# A helical minibinder against a Clostridium PRD domain-containing protein

A phenylalanine on one of the target's helices marks this site, with side chains from both binder helices and their connecting loop gathered around it. The target is a PRD domain-containing protein from Clostridium, possibly a single domain of it, and the binder has 92 residues. All structures and outcomes here are computed predictions, and none is a measurement.

Target sequence: MDLTLRLNILRDAGQIDDEIHGNLLKIIDIVKEKWGIELTEENGAMFITHMSIALKRIKENNIVEPMEDFLYEGLKKEKDFEKSEEMVNTFVQEISISIPEEEKSFIVMHLCTLLSL

Starting binder: PEEEEDLLDEIKEDMMRNYRILMRLLRRILENSDLDEDQKRRKERRIDREFADYMKEFLEALKDHLRRRNERDLEDDDRDRDRDRRRRDRDD

A model of the two together, with the target as the first chain:
Amino acid sequence: MDLTLRLNILRDAGQIDDEIHGNLLKIIDIVKEKWGIELTEENGAMFITHMSIALKRIKENNIVEPMEDFLYEGLKKEKDFEKSEEMVNTFVQEISISIPEEEKSFIVMHLCTLLSL
Amino acid sequence: PEEEEDLLDEIKEDMMRNYRILMRLLRRILENSDLDEDQKRRKERRIDREFADYMKEFLEALKDHLRRRNERDLEDDDRDRDRDRRRRDRDD
Repeated sequence: MDLTLRLNILRDAGQIDDEIHGNLLKIIDIVKEKWGIELTEENGAMFITHMSIALKRIKENNIVEPMEDFLYEGLKKEKDFEKSEEMVNTFVQEISISIPEEEKSFIVMHLCTLLSL
Repeated sequence: PEEEEDLLDEIKEDMMRNYRILMRLLRRILENSDLDEDQKRRKERRIDREFADYMKEFLEALKDHLRRRNERDLEDDDRDRDRDRRRRDRDD
């Protein structure tokens, strides 16, 4: 099942607006186009949900505290860390919301989880 | 109602599987850290609570969405039935 239902539910519940909704669809397209990964409910529900929460937080000027050092150092040892960083750095250039560095680390964590599927 | 229950179960199972993978990653990192066991447990319990709350809220939102979709489908059926009546009435 694709992620369109989840995105519509999140918008209907007021968790995301039309801008975030459109940005998430664009991210889904980029991940498929550049890395051949089809995001679905099976592999991408947690990632898309995190992105929804993070983008709403960013639009509200509610910047998350930086990832704790022990967590980031452990994350750097994950097999998919470099690929996940590349993915984040690619899609943040294509969306309308500026993602601060503090948020990128948590997005990388969710991508590492997704890529382990 | 059976199709709805199957969809809810499938989405719940997918969310749980994704969460277990995330927790496996976090536990791996926690085990290699200098944190004491109380700190590790507190961090895991916080994440467990946040995920449980999120899953409950999303499943409720999904149920509400499906209810509204069913209401729209019933309205569309009524409009189609009314349109068919108009066509029959125009047989002069």

That phenylalanine is target Phe70. Each mutant is made from the incumbent, the best binder so far, and compared with it.

## Helix 1, the loop and the end of helix 2

The first mutant combines L25I in helix 1 with S33M in the loop. Binder Leu25 rests on target Glu78 and Cys112, while Ser33 only grazes target Phe70. The modelled interaction gets stronger, and this becomes the incumbent. Ile25 keeps both contacts and adds target Thr113, and Met33 lies against the Phe70 ring. Better nonpolar coverage is a plausible reason, though neither replacement can be credited alone.

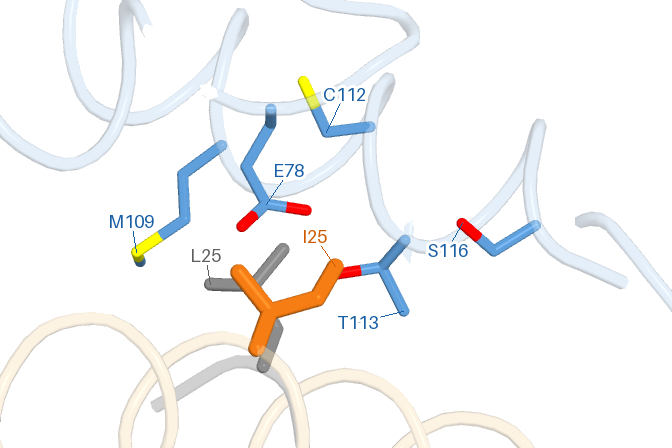
L25I beside target Glu78, Cys112 and Thr113, with the old side chain gray, the new one orange and target residues blue. These views use one predicted model apiece and draw its polar contacts as dashes; only those that persist from model to model count as bonds in the text.

H65W enlarges a helix 2 histidine that touches target Ile9. It is predicted to be neutral, and the incumbent stays. The tryptophan also reaches target Leu5 and Asp12, but extra surface at this edge apparently adds little.

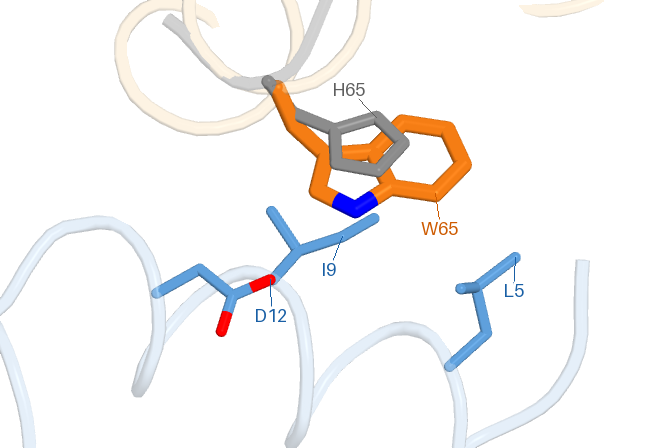
H65W with target Leu5, Ile9 and Asp12.

N18D and L30I come together in helix 1. Binder Asn18 hydrogen-bonds to the backbone of target Glu42 and leans on target Met46, while Leu30 brushes target Phe70. The mutant is a far poorer predicted binder, with no reliable placement on the target. Aspartate lacks asparagine's hydrogen-bond donor and would bring negative charge to an acidic patch, a likely cause, although L30I may contribute.

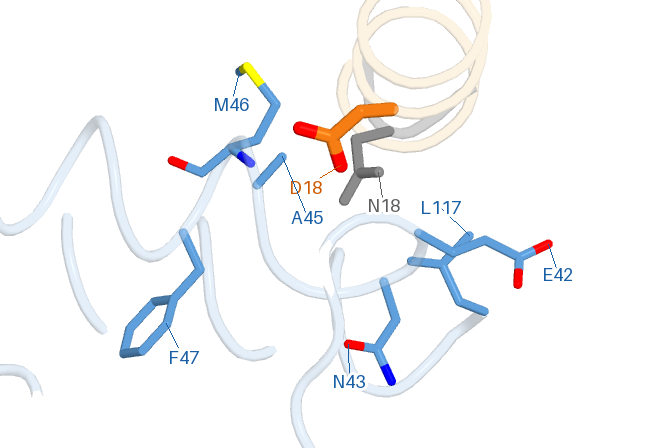
N18D laid onto the earlier design's pose, near target Glu42, Asn43 and Met46.

## The middle of helix 2

The next mutant pairs K43L with Y54F. Binder Lys43 forms a salt bridge with target Glu68 and touches Phe70. Binder Tyr54 sits against target Met46, Thr49, His50 and Ile53, hydrogen-bonding to His50. Predicted affinity falls sharply. Leu43 contacts only target Leu71, and Phe54 only target Thr49. Losing the charge, the hydroxyl or both could be responsible.

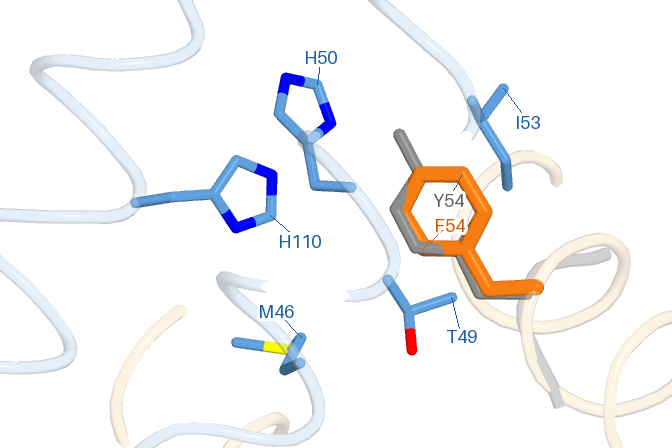
Y54F among target Met46, Thr49, His50, Ile53 and His110.

R46V with Y54A shortens that tyrosine along with an arginine that hydrogen-bonds to the backbone of target Glu65 and touches target Phe106. The pair is predicted to impair binding. Val46 makes no lasting contact, and Ala54 hardly reaches target Thr49 and Ile53. Both are probably too short, but their effects cannot be separated.

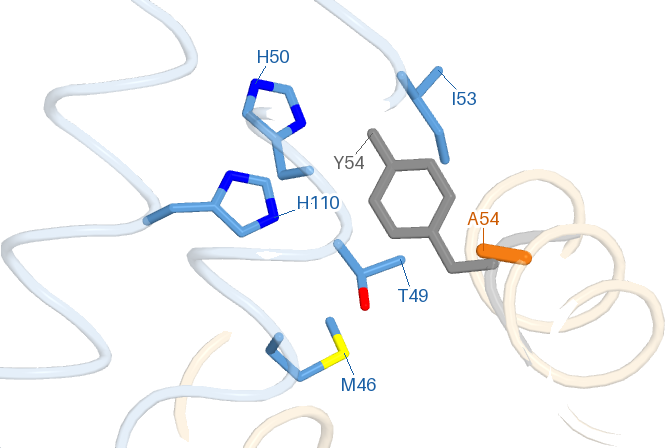
Y54A facing target Met46, Thr49, His50 and Ile53.

## Helix 1, from the Phe70 patch to the acidic patch

I29V removes one carbon from a binder residue nestled against target Leu71, Gly74 and Leu75. The modelled interaction gets much weaker. Valine keeps the first two contacts but loses Leu75, and binder Lys43 slips off target Phe70. This patch seems to need isoleucine's reach.

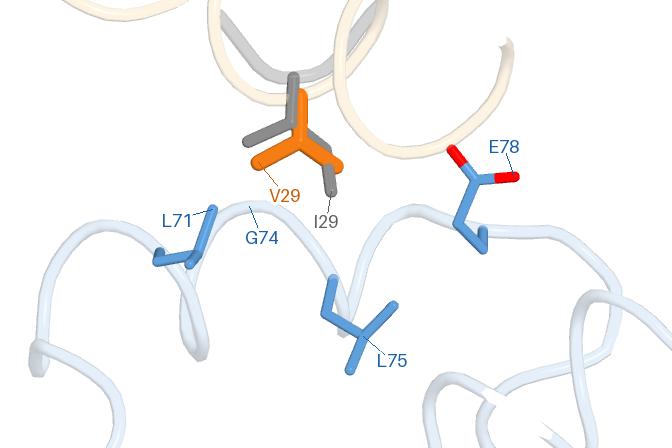
I29V against target Leu71, Gly74 and Leu75.

D14S replaces a binder aspartate that lies against target Glu42, placing two negative charges together. Predicted affinity rises, and the mutant becomes the incumbent, carrying L25I, S33M and D14S. Ser14 only skims target Glu41, Glu42 and Ala45, so relief of repulsion is the likely benefit. Farther along, binder Leu26 and Ile29 settle onto target Phe70, with Ile29 leaving Leu71 and Leu75.

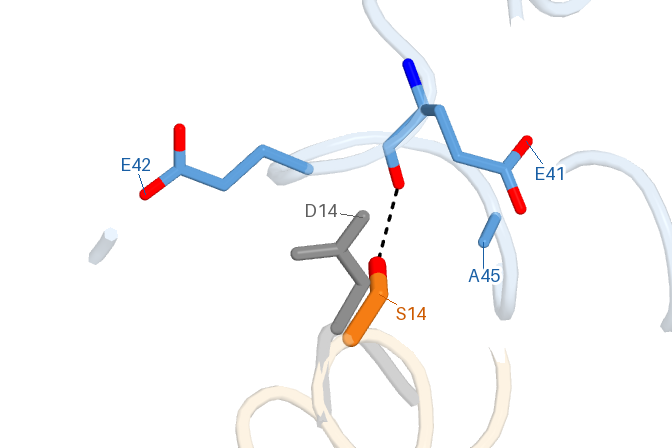
D14S beside target Glu41, Glu42 and Ala45.

I25F and H65W introduce two large rings. Binder Ile25 contacts target Glu78 and Cys112, and His65 contacts target Ile9. The combination is predicted to be strongly deleterious. Phe25 adds target Leu75 and Met109, and Trp65 adds Leu5 and a hydrogen bond to Asp12. However, binder Met15, Arg17 and Leu26 lose contacts with target Met46, Leu117 and Phe70, respectively. Since H65W alone is neutral in the earlier incumbent, suspicion falls on Phe25, whose bulk may unseat helix 1.

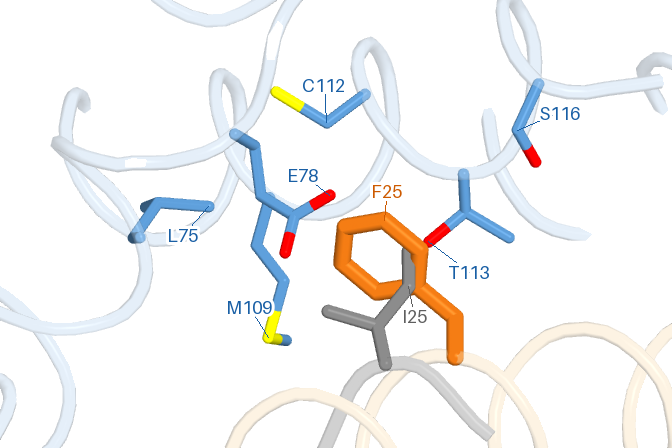
I25F with target Leu75, Glu78, Met109 and Cys112.

N32R lengthens a residue at the end of helix 1 that has no regular target partner. Predicted affinity holds level, so it is not kept. The arginine hydrogen-bonds to the backbone of target Gly74 but also lies against target Lys77, where like charges may cancel the gain.

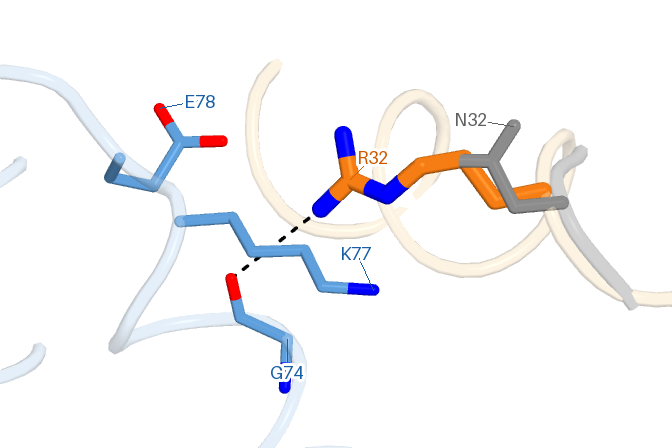
N32R near target Gly74, Lys77 and Glu78.

N18Q adds a methylene to the binder asparagine that meets target Met46 and the Glu42 backbone. The modelled interaction gets weaker. Gln18 hydrogen-bonds to the backbone of target Glu41, Glu42, Ala45 and Met46, yet binder Met15, Arg17 and Leu26 again lose their packing. The longer amide may win its bonds at the expense of the whole helix's fit.

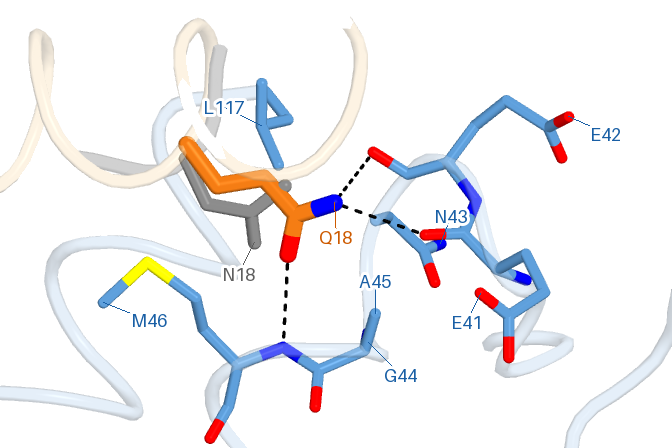
N18Q among target Glu41, Glu42, Ala45, Met46 and Leu117.

## Polar positions on both helices

R17F in helix 1 comes with A61D in helix 2. Binder Arg17 forms a salt bridge with target Glu42 and touches Leu117, while Ala61 lightly contacts target Ile9, Leu10, Ala13 and Gln15. Predicted affinity drops steeply. Phe17 keeps both neighbors without the salt bridge, and Asp61 hydrogen-bonds to target Gln15. The binder shifts, taking Leu26, Ile29 and Leu30 off target Phe70. Either the lost salt bridge or a carboxylate in mostly nonpolar surroundings could drive this.

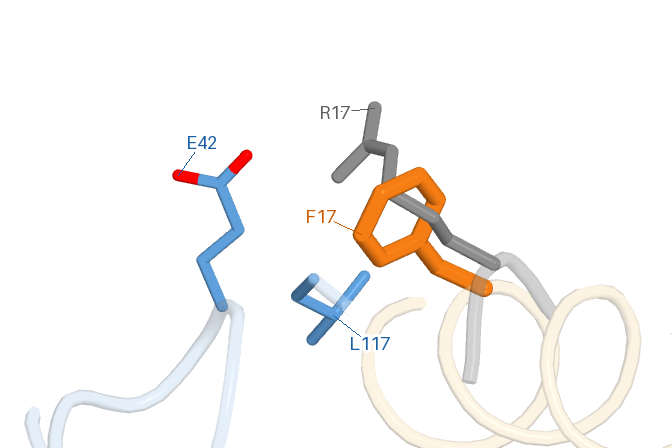
R17F beside target Glu42 and Leu117.

H65W is now tried alone in the incumbent carrying Ser14, where His65 still touches target Ile9. The modelled interaction is about the same, and histidine stays. Trp65 covers target Leu5, Ile9 and Asp12, hydrogen-bonding to Asp12. This strengthens the case against Phe25 in the earlier pair.

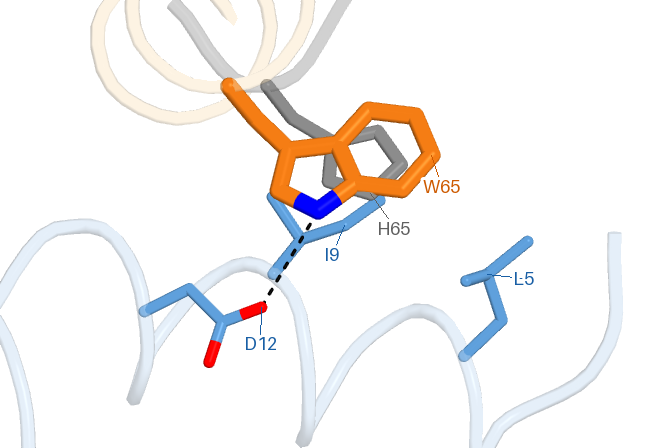
H65W alongside target Leu5, Ile9 and Asp12.

Y54Q removes the binder ring that sits against target Met46, Thr49, His50 and Ile53. The replacement is predicted to be neutral and is not adopted. Gln54 keeps all but Met46 and hydrogen-bonds to target His110, while binder Glu50 loses its own bond to that histidine. An aromatic ring thus seems optional. A long side chain with a polar tip may suffice, which phenylalanine and alanine do not supply, though both come with a second replacement.

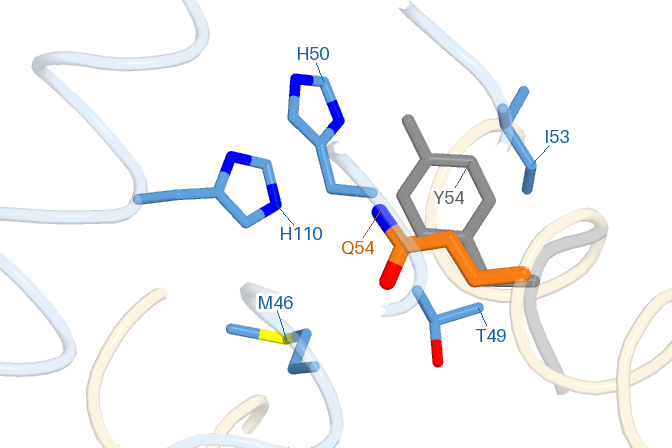
Y54Q with target Thr49, His50, Ile53 and His110.

S14E and R28N alter two charges on helix 1. Binder Ser14 just reaches the target's Glu41 and Glu42 patch, and Arg28 forms a salt bridge with target Glu78. The result is a much poorer predicted binder. Glu14 puts negative charge back against Glu42, and Asn28 has no stable partner. Both changes look electrostatically unfavorable, in unknown proportions.

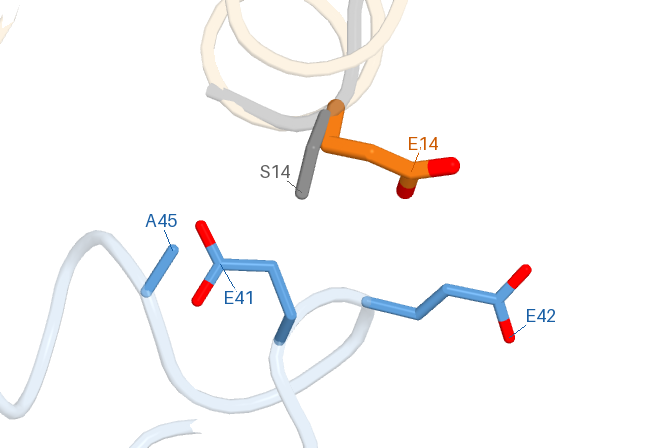
S14E next to target Glu41, Glu42 and Ala45.

## The edges of the interface and the Phe70 patch

E10Y and N32R change residues toward opposite ends of helix 1, neither in steady contact with the target. Predicted affinity is essentially unchanged, and the incumbent stands. Tyr10 touches target Met1, Glu41 and Glu42, hydrogen-bonding to Glu42, and Arg32 touches target Lys77. Binder Arg17 loses its salt bridge with Glu42, so one interaction may simply be traded for another.

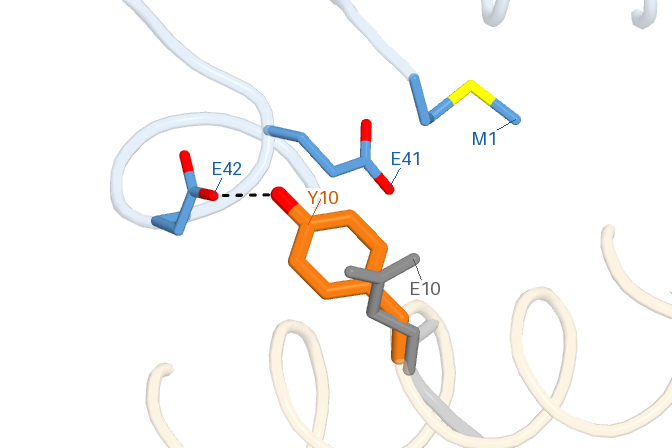
E10Y near target Met1, Glu41 and Glu42.

R68P replaces a helix 2 arginine that leans on target Asp12 and hydrogen-bonds to its backbone. The mutant is an equally good predicted binder and is not carried forward. Proline makes no lasting contact and tends to disrupt helices, so this end of the interface appears to contribute little.

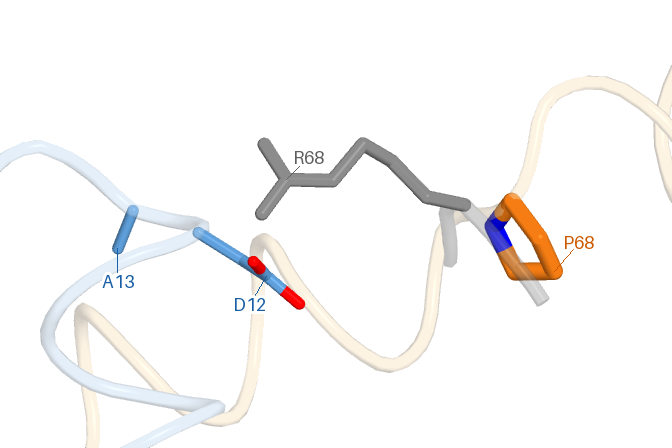
R68P with target Asp12 and Ala13.

Q39R adds positive charge early in helix 2, where the glutamine has no steady target contact. It is predicted to impair binding severely. Arg39 finds no partner either. Binder Leu26 and Ile29 leave target Phe70, and Arg46 loses its bond to the target Glu65 backbone, but the contacts do not explain how the replacement causes this.

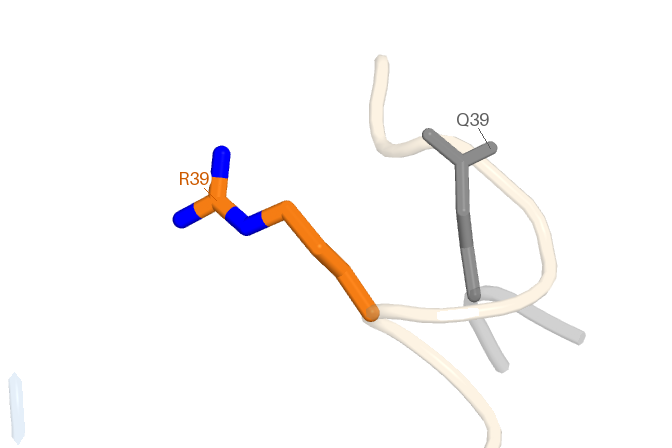
Q39R, with no target residue close enough to be drawn.

I29V is tested in the incumbent carrying Ser14, where Ile29 lies on target Phe70 and Gly74. Predicted affinity falls. Val29 touches target Leu71 and Gly74, while binder Leu26 and Leu30 also come off Phe70. In both backgrounds, the smaller side chain seems to loosen neighboring contacts.

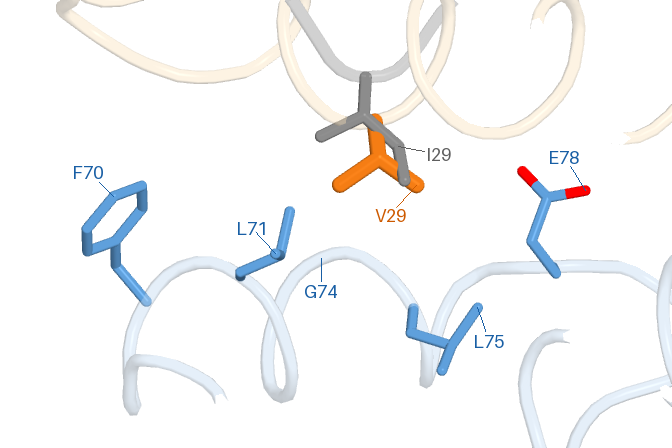
I29V among target Phe70, Leu71, Gly74 and Leu75.

## The whole interface

The best design carries D14S, L25I and S33M. It is a better predicted binder than the start, and its interface is modelled with confidence.

Final binder: PEEEEDLLDEIKESMMRNYRILMRILRRILENMDLDEDQKRRKERRIDREFADYMKEFLEALKDHLRRRNERDLEDDDRDRDRDRRRRDRDD

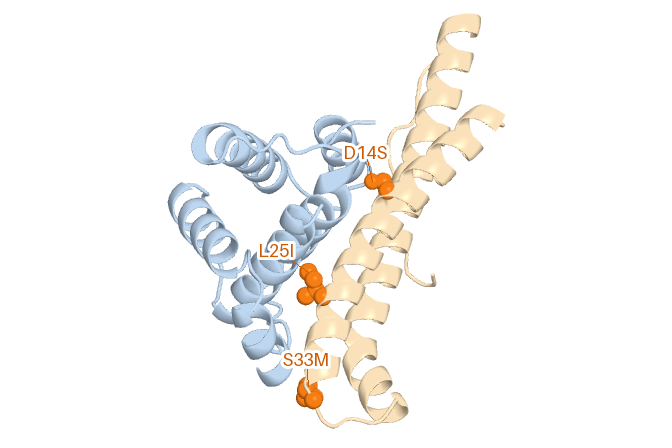
The final complex, with the target pale blue, the binder pale orange and side chains that differ from the start as orange spheres.

The predictions favor nonpolar cover for target Phe70, supplied by binder Leu26, Ile29, Leu30 and Met33, with isoleucine preferred over valine at 29. Binder position 25, against target Glu78 and Cys112, appears to suit a medium aliphatic side chain better than a ring. Binder Ile21, Leu22, Phe51 and Phe58 provide further packing, though none is varied.

Near target Glu42, the predictions favor a small uncharged residue at binder position 14 and asparagine at 18. Binder position 54 accepts tyrosine or glutamine. Binder Arg17, Arg28 and Lys43 pair with target Glu42, Glu78 and Glu68, and binder Arg46 bonds to target backbone. These look worth keeping, although each is replaced only alongside another change.

The predictions argue against acidic residues facing target Glu42 and against arginine at binder position 39. Added contacts at binder positions 10, 32 and 65 bring no predicted gain. The favored binder has a closely fitting nonpolar face and charges that complement the target's glutamates.